# Design review: an antibody Fv against a DUF4351 domain-containing protein

The target was a DUF4351 domain-containing protein from Oscillatoriophycideae.

Target sequence: MQITTSWMRQGIEQGIEQGIEQGIERGIERGIERGIEREKTLILRQLKRKLGEINPALETQIMELSIDDVEALGEALFDFSAVEDLINWLNTLTA

Starting Fv, numbered sequentially along each chain: VH: QVQLQESGPGLVKPSQTLSLTCSFSGFSFTKLFMYIGWIRQPSGKGLEWLAHIDSAGPIDYNPSLKSRLTISKDTSKNQVSLKITSVTAADTAVYFCARGSLVNPNEDSWGQGTLVTVSS VL: DIQMTQSTSSLSASVGDRVTITCRASQSVNNFLNWYQQKPGKAVKLLIYWASSLASGVPSRFSGSGSGTDYTLTISSLQQEDFATYFCQQSWITPYTFGQGTKLEIK

Structure prediction before any mutation:
Amino acid sequence: MQITTSWMRQGIEQGIEQGIEQGIERGIERGIERGIEREKTLILRQLKRKLGEINPALETQIMELSIDDVEALGEALFDFSAVEDLINWLNTLTA
Amino acid sequence: QVQLQESGPGLVKPSQTLSLTCSFSGFSFTKLFMYIGWIRQPSGKGLEWLAHIDSAGPIDYNPSLKSRLTISKDTSKNQVSLKITSVTAADTAVYFCARGSLVNPNEDSWGQGTLVTVSS
Amino acid sequence: DIQMTQSTSSLSASVGDRVTITCRASQSVNNFLNWYQQKPGKAVKLLIYWASSLASGVPSRFSGSGSGTDYTLTISSLQQEDFATYFCQQSWITPYTFGQGTKLEIK
């Protein structure tokens, strides 16, 4: 009966643990990114339903906003009645 | 106080690369939705939009010229640059840089323009 | 690309006249339409944005109208300083194309 050394077993166990930990971290990061993108897409769709066509360059820049700003936009859109209201609101972010 | 000023070589030979610099002052190129772009005007003709670069980094090019254009910014120097490769006589024009905003059109501001002539 | 057409290349008028300059897009630009003024040796100046909004510091005698593909710049009472070349530009989709210009000359 041959005894496997503890240092060889410990090396294998550490490698497996690090691989699992890195895989979980990447999975969480990807899930968060997908969730943020889906939320921004929903808010942009709601804006277009309420206000009509929005210039494509502006849409692109809205998708680049922070999630906090896009969530605030999602709350503010209930008060919009025209594209000018959207543009004026976005302008407050640059002040 | 907002000012933009174009500088360029004046004369460029065919097939060379044209390099232009827009130096600006009186504002910070860090605001959301702000961009700086390039427009040109051949003698006695209309205006042609070339490119713009957003303060956040995104770039748009005129598709008909995209393969020959490179726009870049140097925020530490308050400069935006444009390169046009493989120039011909058709690239002879007054070149303008201009600031704009996707959300505040009153931020529109143009330089005075600089003439670039492409000639042998 | 969206082509912008200003059918009148030059226009003669007198101080005090009402002047109308037209611009047609090859497809709808959804009111993303600017009017610019150009004078020799001066920076180009924005007059009207989003088809009908007056830019800061622009006199109220300038106005814009139109929708879809057809847009108009009106100067209600022409002043000496208004003799210039006027361009429309669509800001809807890239490339942001300009009309060929209308030169307004003193009669």

None of these binders was made or assayed; all structures and binding effects are predictions.

## 1. Light-chain F32Y

Light-chain F32, in CDR-L1, rested against target N55. In the model, F32Y rendered the binder far stickier toward the target, and this variant became the working design. The tyrosine kept that contact, while heavy-chain P58 and V103 gained contacts with target T60 and I87, respectively. The added hydroxyl showed no hydrogen bond to the target, so it may have helped by shifting how the Fv sat.

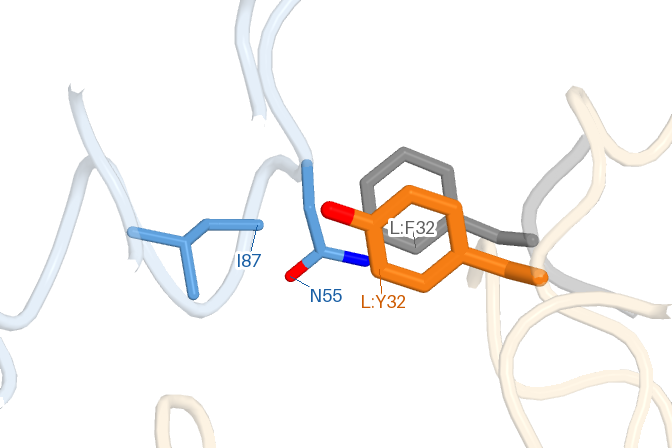
Light-chain F32Y beside target N55 and I87, with the old side chain gray, the new one orange and target residues blue. The close-ups each come from a single predicted structure, whose polar contacts are dashed; the text counts only contacts that most of the models share.

## 2. Heavy-chain L32P

Heavy-chain L32, in CDR-H1, touched target L65 and L93. Bearing L32P, the binder was predicted to bind much less strongly, and the mutation was set aside. No reliable bound arrangement emerged. In this background, the loop may have needed leucine's hydrophobic reach or been unable to accommodate proline's constrained backbone.

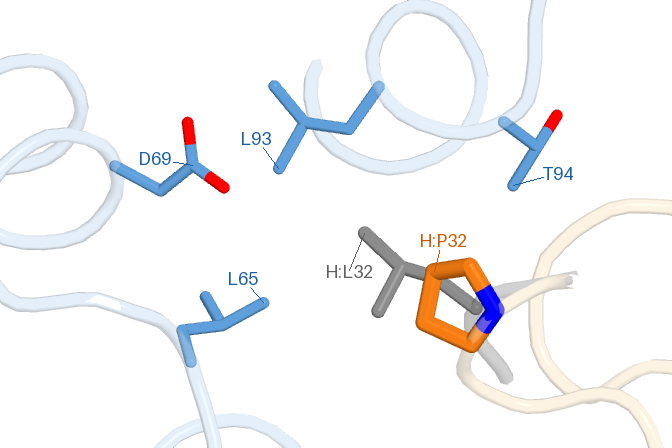
Heavy-chain L32P, overlaid on the earlier design's pose, near target L65, D69, L93 and T94.

## 3. Heavy-chain D54E + light-chain S91Q

Heavy-chain D54, in CDR-H2, lay against target Q61 and hydrogen-bonded to it. Light-chain S91, in CDR-L3, made a backbone hydrogen bond to target N55. The variant was expected to leave the binder far less able to bind and was dropped. Both new residues preserved those interactions, but heavy-chain F33 lost target L65, and heavy-chain P58 lost target T60 and E64. One or both longer side chains may have nudged the heavy chain off that helix.

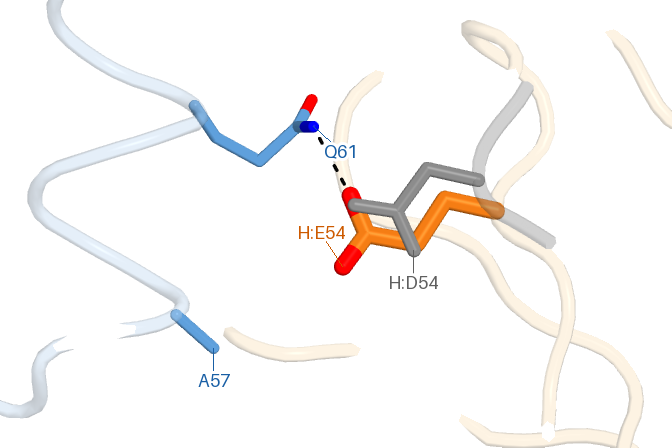
Heavy-chain D54E beside target A57 and Q61.

## 4. Heavy-chain D54F + V103I

Heavy-chain D54 hydrogen-bonded to target Q61, while V103, in CDR-H3, touched target I87, L90 and N91. Predicted binding with D54F + V103I improved, and both mutations entered the working design. F54 lay against target Q61 without the hydrogen bond. I103 kept valine's contacts and added a backbone hydrogen bond to target N91. Heavy-chain F33 gained target I62, and heavy-chain L32 lost target L93. Fuller nonpolar packing was a plausible cause, though neither mutation was tried alone.

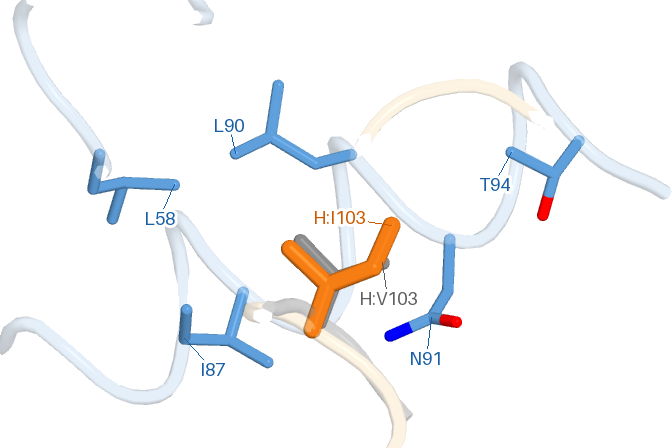
Heavy-chain V103I among target L58, I87, L90, N91 and T94.

## 5. Heavy-chain F33Q + I103Y

Heavy-chain F33 nestled among target L58, Q61, I62, L65 and L90, and heavy-chain I103 met target I87, L90 and N91. As modelled, F33Q + I103Y made the binder far less sticky, and the pair was discarded. The Fv could not be placed with confidence. A polar amide on a largely hydrophobic patch, an oversized ring at position 103, or both could have been responsible.

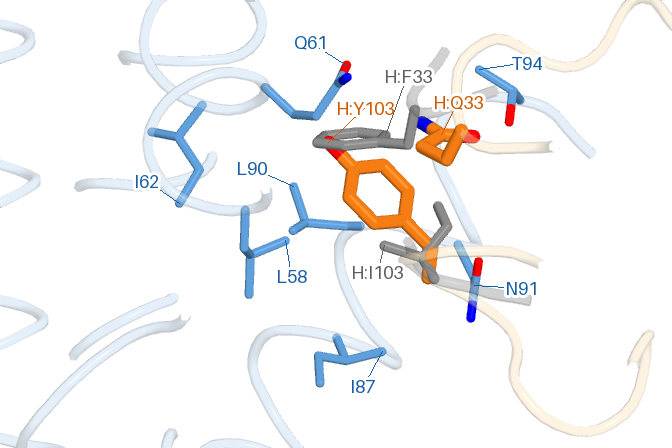
Heavy-chain F33Q + I103Y with target L58, Q61, I62, I87, L90 and N91.

## 6. Heavy-chain I103P

Heavy-chain I103 contacted target I87, L90 and N91, with a backbone hydrogen bond to the last. Carrying I103P, the binder was computed to bind much less strongly, so isoleucine stayed. The model settled on no dependable complex. Proline has less reach and no backbone amide hydrogen, so it may have disrupted both packing and hydrogen bonding.

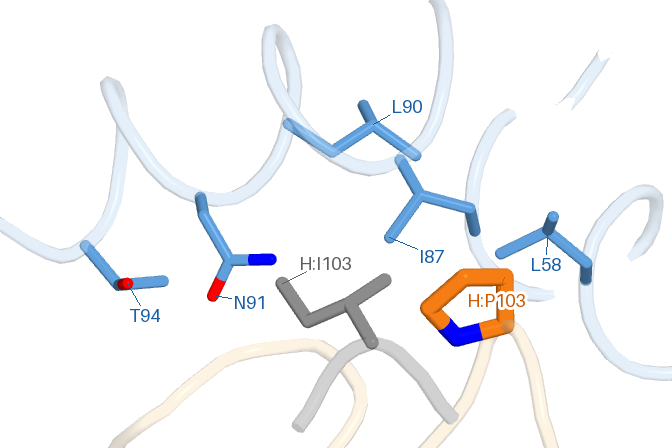
Heavy-chain I103P, overlaid on the earlier design's pose, near target I87, L90 and N91.

## 7. Heavy-chain I103Y

Here tyrosine alone replaced heavy-chain I103, against target I87, L90 and N91. The variant was predicted to leave the binder far less able to bind and was not kept. Its bound position was uncertain, but the ring was probably too bulky for a site that accommodated valine and isoleucine. I103Y could therefore account for the loss with F33Q + I103Y, leaving the effect of F33Q unresolved.

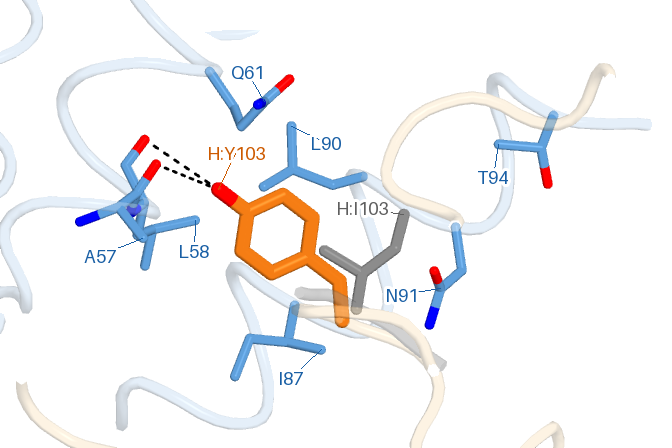
Heavy-chain I103Y among target L58, Q61, I87, L90 and N91.

## 8. Heavy-chain L32M + F33E

Heavy-chain L32 now touched target L65 and T94, while its neighbour F33 covered target L58, Q61, I62, L65 and L90. Computed binding with L32M + F33E worsened sharply, and the working design stood. There was no trustworthy complex to inspect. Burying a charged glutamate among hydrophobic residues seemed a likelier cause than the conservative methionine swap, although the two were not separated.

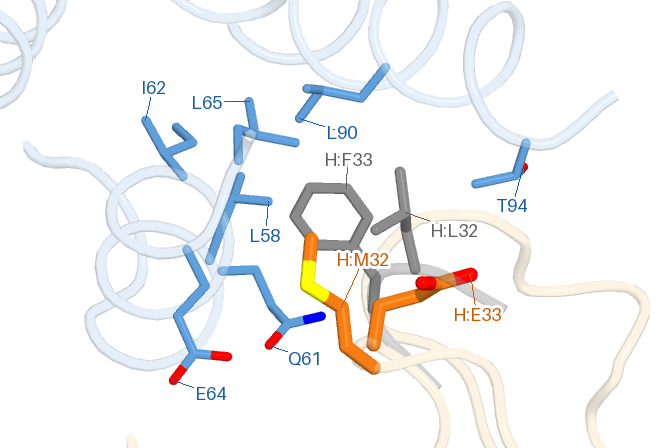
Heavy-chain L32M + F33E with target L58, Q61, I62, L65, L90 and T94.

## 9. Heavy-chain L32P + P58T

Heavy-chain L32 lay against target L65 and T94, and P58, in CDR-H2, against target E64. In the prediction, L32P + P58T rendered the binder stickier, and the pair joined the working design. P32 retained only target T94, which heavy-chain F33 now also reached. T58 hydrogen-bonded to target Q61, perhaps supplying the polar partner removed by heavy-chain D54F.

L32P alone had fared very poorly, so its effect apparently depended on context. P58T, the intervening heavy-chain D54F + V103I, or both may have made the proline acceptable.

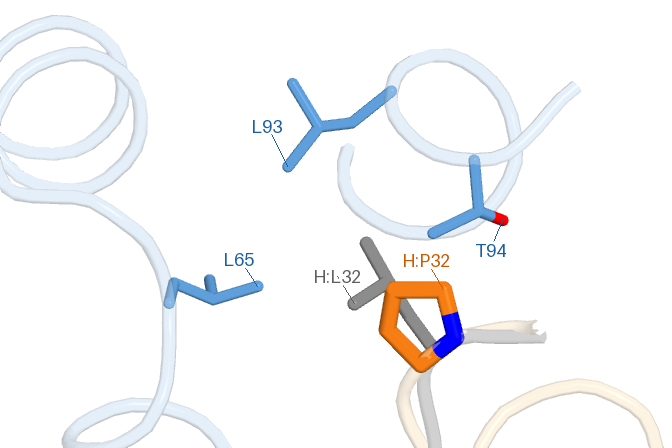
Heavy-chain L32P near target L65, L93 and T94.

## 10. Heavy-chain A56V + T58S

In CDR-H2, heavy-chain A56 touched target E64 and heavy-chain T58 hydrogen-bonded to target Q61. Bearing A56V + T58S, the binder was predicted to bind with essentially unchanged strength, and the pair was not adopted. Both interactions survived, suggesting that the hydroxyl shared by serine and threonine mattered more than threonine's methyl group.

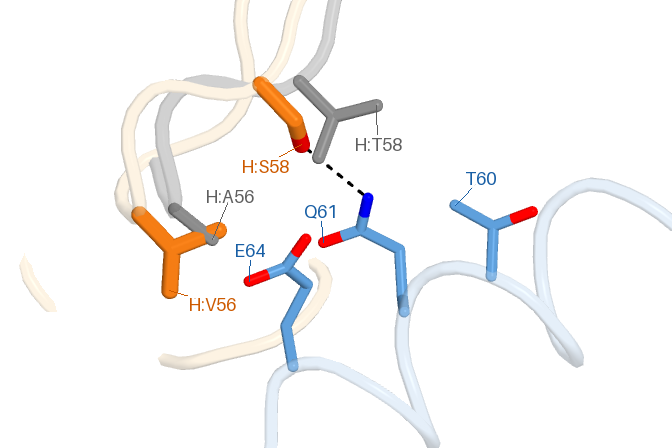
Heavy-chain A56V + T58S beside target T60, Q61 and E64.

## 11. Heavy-chain Y35G + I59K

Neither heavy-chain Y35, in CDR-H1, nor I59, in CDR-H2, had a consistent contact with the target. The variant was expected to leave the binder about as able to bind, and the working design was retained. The replacements made no lasting contact either, which probably explained why removing a ring and adding a charge mattered so little.

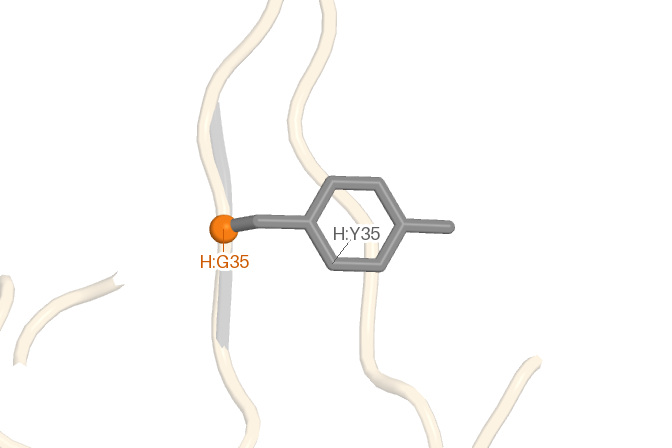
Heavy-chain Y35G, with no target residue near enough to draw.

## 12. Heavy-chain F54H + light-chain Y96M

Heavy-chain F54 leaned on target Q61, while light-chain Y96, in CDR-L3, only grazed target A57. Modelled binding with the pair held, and neither mutation was carried forward. H54 still met target Q61, whereas M96 had no regular partner. Another flat ring apparently sufficed at position 54, and the marginal tyrosine contact seemed dispensable.

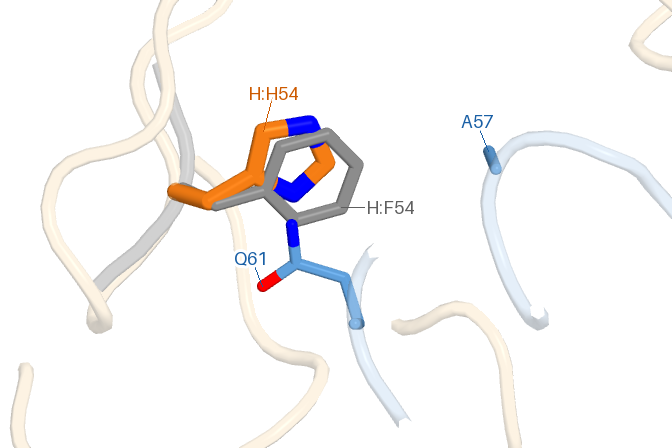
Heavy-chain F54H beside target A57 and Q61.

## 13. Light-chain N30S

Light-chain N30, in CDR-L1, hydrogen-bonded to target E53. In the model, N30S made the binder neither appreciably more nor less sticky, so asparagine stayed. The shorter serine merely brushed target E53. The bond to this loop residue was probably worth little, as is common where water competes for polar groups.

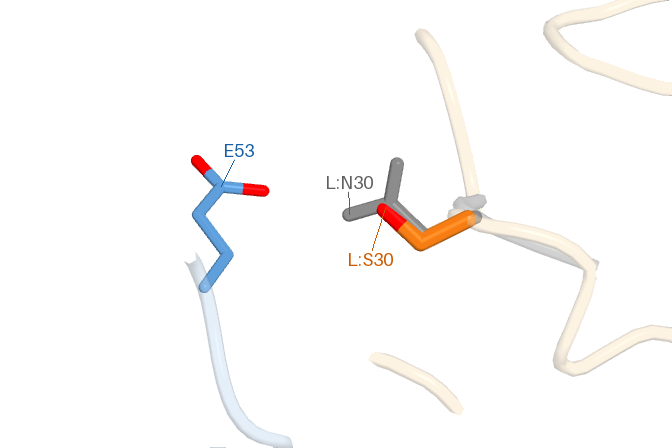
Light-chain N30S beside target E53.

## 14. Heavy-chain P32R + light-chain W92Y

Heavy-chain P32 touched target T94. Light-chain W92, in CDR-L3, spanned target E53, I54, N55 and P56 and made a backbone hydrogen bond to N55. Bearing both mutations, the binder was predicted to bind less strongly, and they were dropped.

Y92 kept only target P56, and R32 moved to target L65. Heavy-chain F33 lost target I62 and T94, and heavy-chain A56 lost target E64. Gains elsewhere did not compensate: heavy-chain I103 reached target L58, heavy-chain N104 hydrogen-bonded to target N91, and light-chain Y32 bonded to the backbone of target N55. The smaller ring's poorer coverage of the loop was a likely cost, but arginine may have contributed.

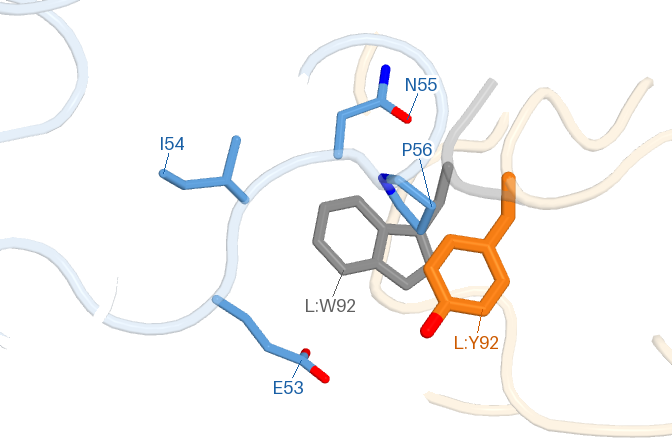
Light-chain W92Y against target E53, I54, N55 and P56.

## 15. Heavy-chain I103R + light-chain Y32L

Heavy-chain I103 sat against target I87, L90 and N91, and light-chain Y32 against target N55. The variant was predicted to leave the binder far less able to bind and was discarded. No convincing placement was found. A long, charged arginine probably suited the hydrophobic site poorly, though losing the tyrosine could also have mattered.

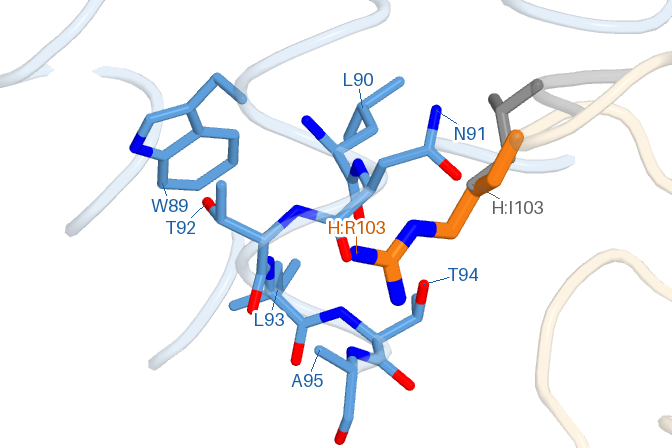
Heavy-chain I103R, overlaid on the earlier design's pose, near target L90, N91 and T94.

## The best design and what the predictions favored

The best design combined light-chain F32Y with heavy-chain L32P + D54F + P58T + V103I. Its predicted binding was far better than that of the starting Fv, and its interface was modelled with confidence.

Final sequence: VH: QVQLQESGPGLVKPSQTLSLTCSFSGFSFTKPFMYIGWIRQPSGKGLEWLAHIFSAGTIDYNPSLKSRLTISKDTSKNQVSLKITSVTAADTAVYFCARGSLINPNEDSWGQGTLVTVSS VL: DIQMTQSTSSLSASVGDRVTITCRASQSVNNYLNWYQQKPGKAVKLLIYWASSLASGVPSRFSGSGSGTDYTLTISSLQQEDFATYFCQQSWITPYTFGQGTKLEIK

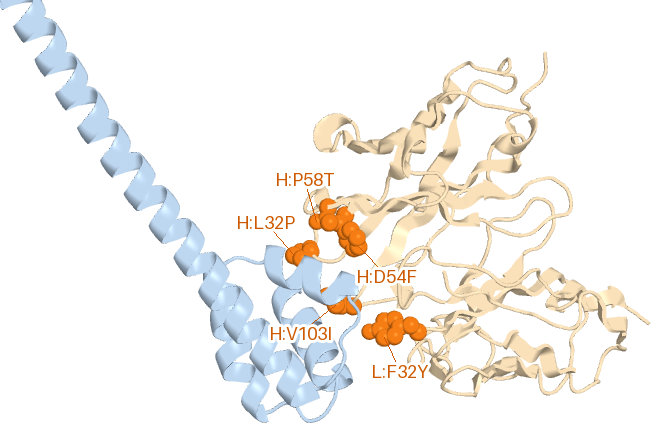
The whole final complex, with the target pale blue, the binder pale orange and side chains that differ from the start as orange spheres.

The predictions favored hydrophobic side chains against the target's helices. Heavy-chain F33 covered the patch around target L58, I62, L65 and L90, and heavy-chain L102 met target A57, L58 and Q61. A compact, branched residue at heavy-chain 103 suited target I87, L90 and N91. Around target Q61, the better designs paired a ring at heavy-chain 54 with a small hydroxyl-bearing residue at heavy-chain 58. Near target N55, light-chain 32 clearly favored tyrosine over phenylalanine, and light-chain W92 supplied broad coverage.

Light-chain 30 and 96 and heavy-chain 35, 56 and 59 tolerated the changes tried, while proline at heavy-chain 32 depended on its background. The predictions argued against proline or tyrosine at heavy-chain 103. On the less certain evidence of paired mutations, they also disfavored arginine there, polar or charged replacements for heavy-chain F33, a smaller ring at light-chain 92, and heavy-chain D54E + light-chain S91Q.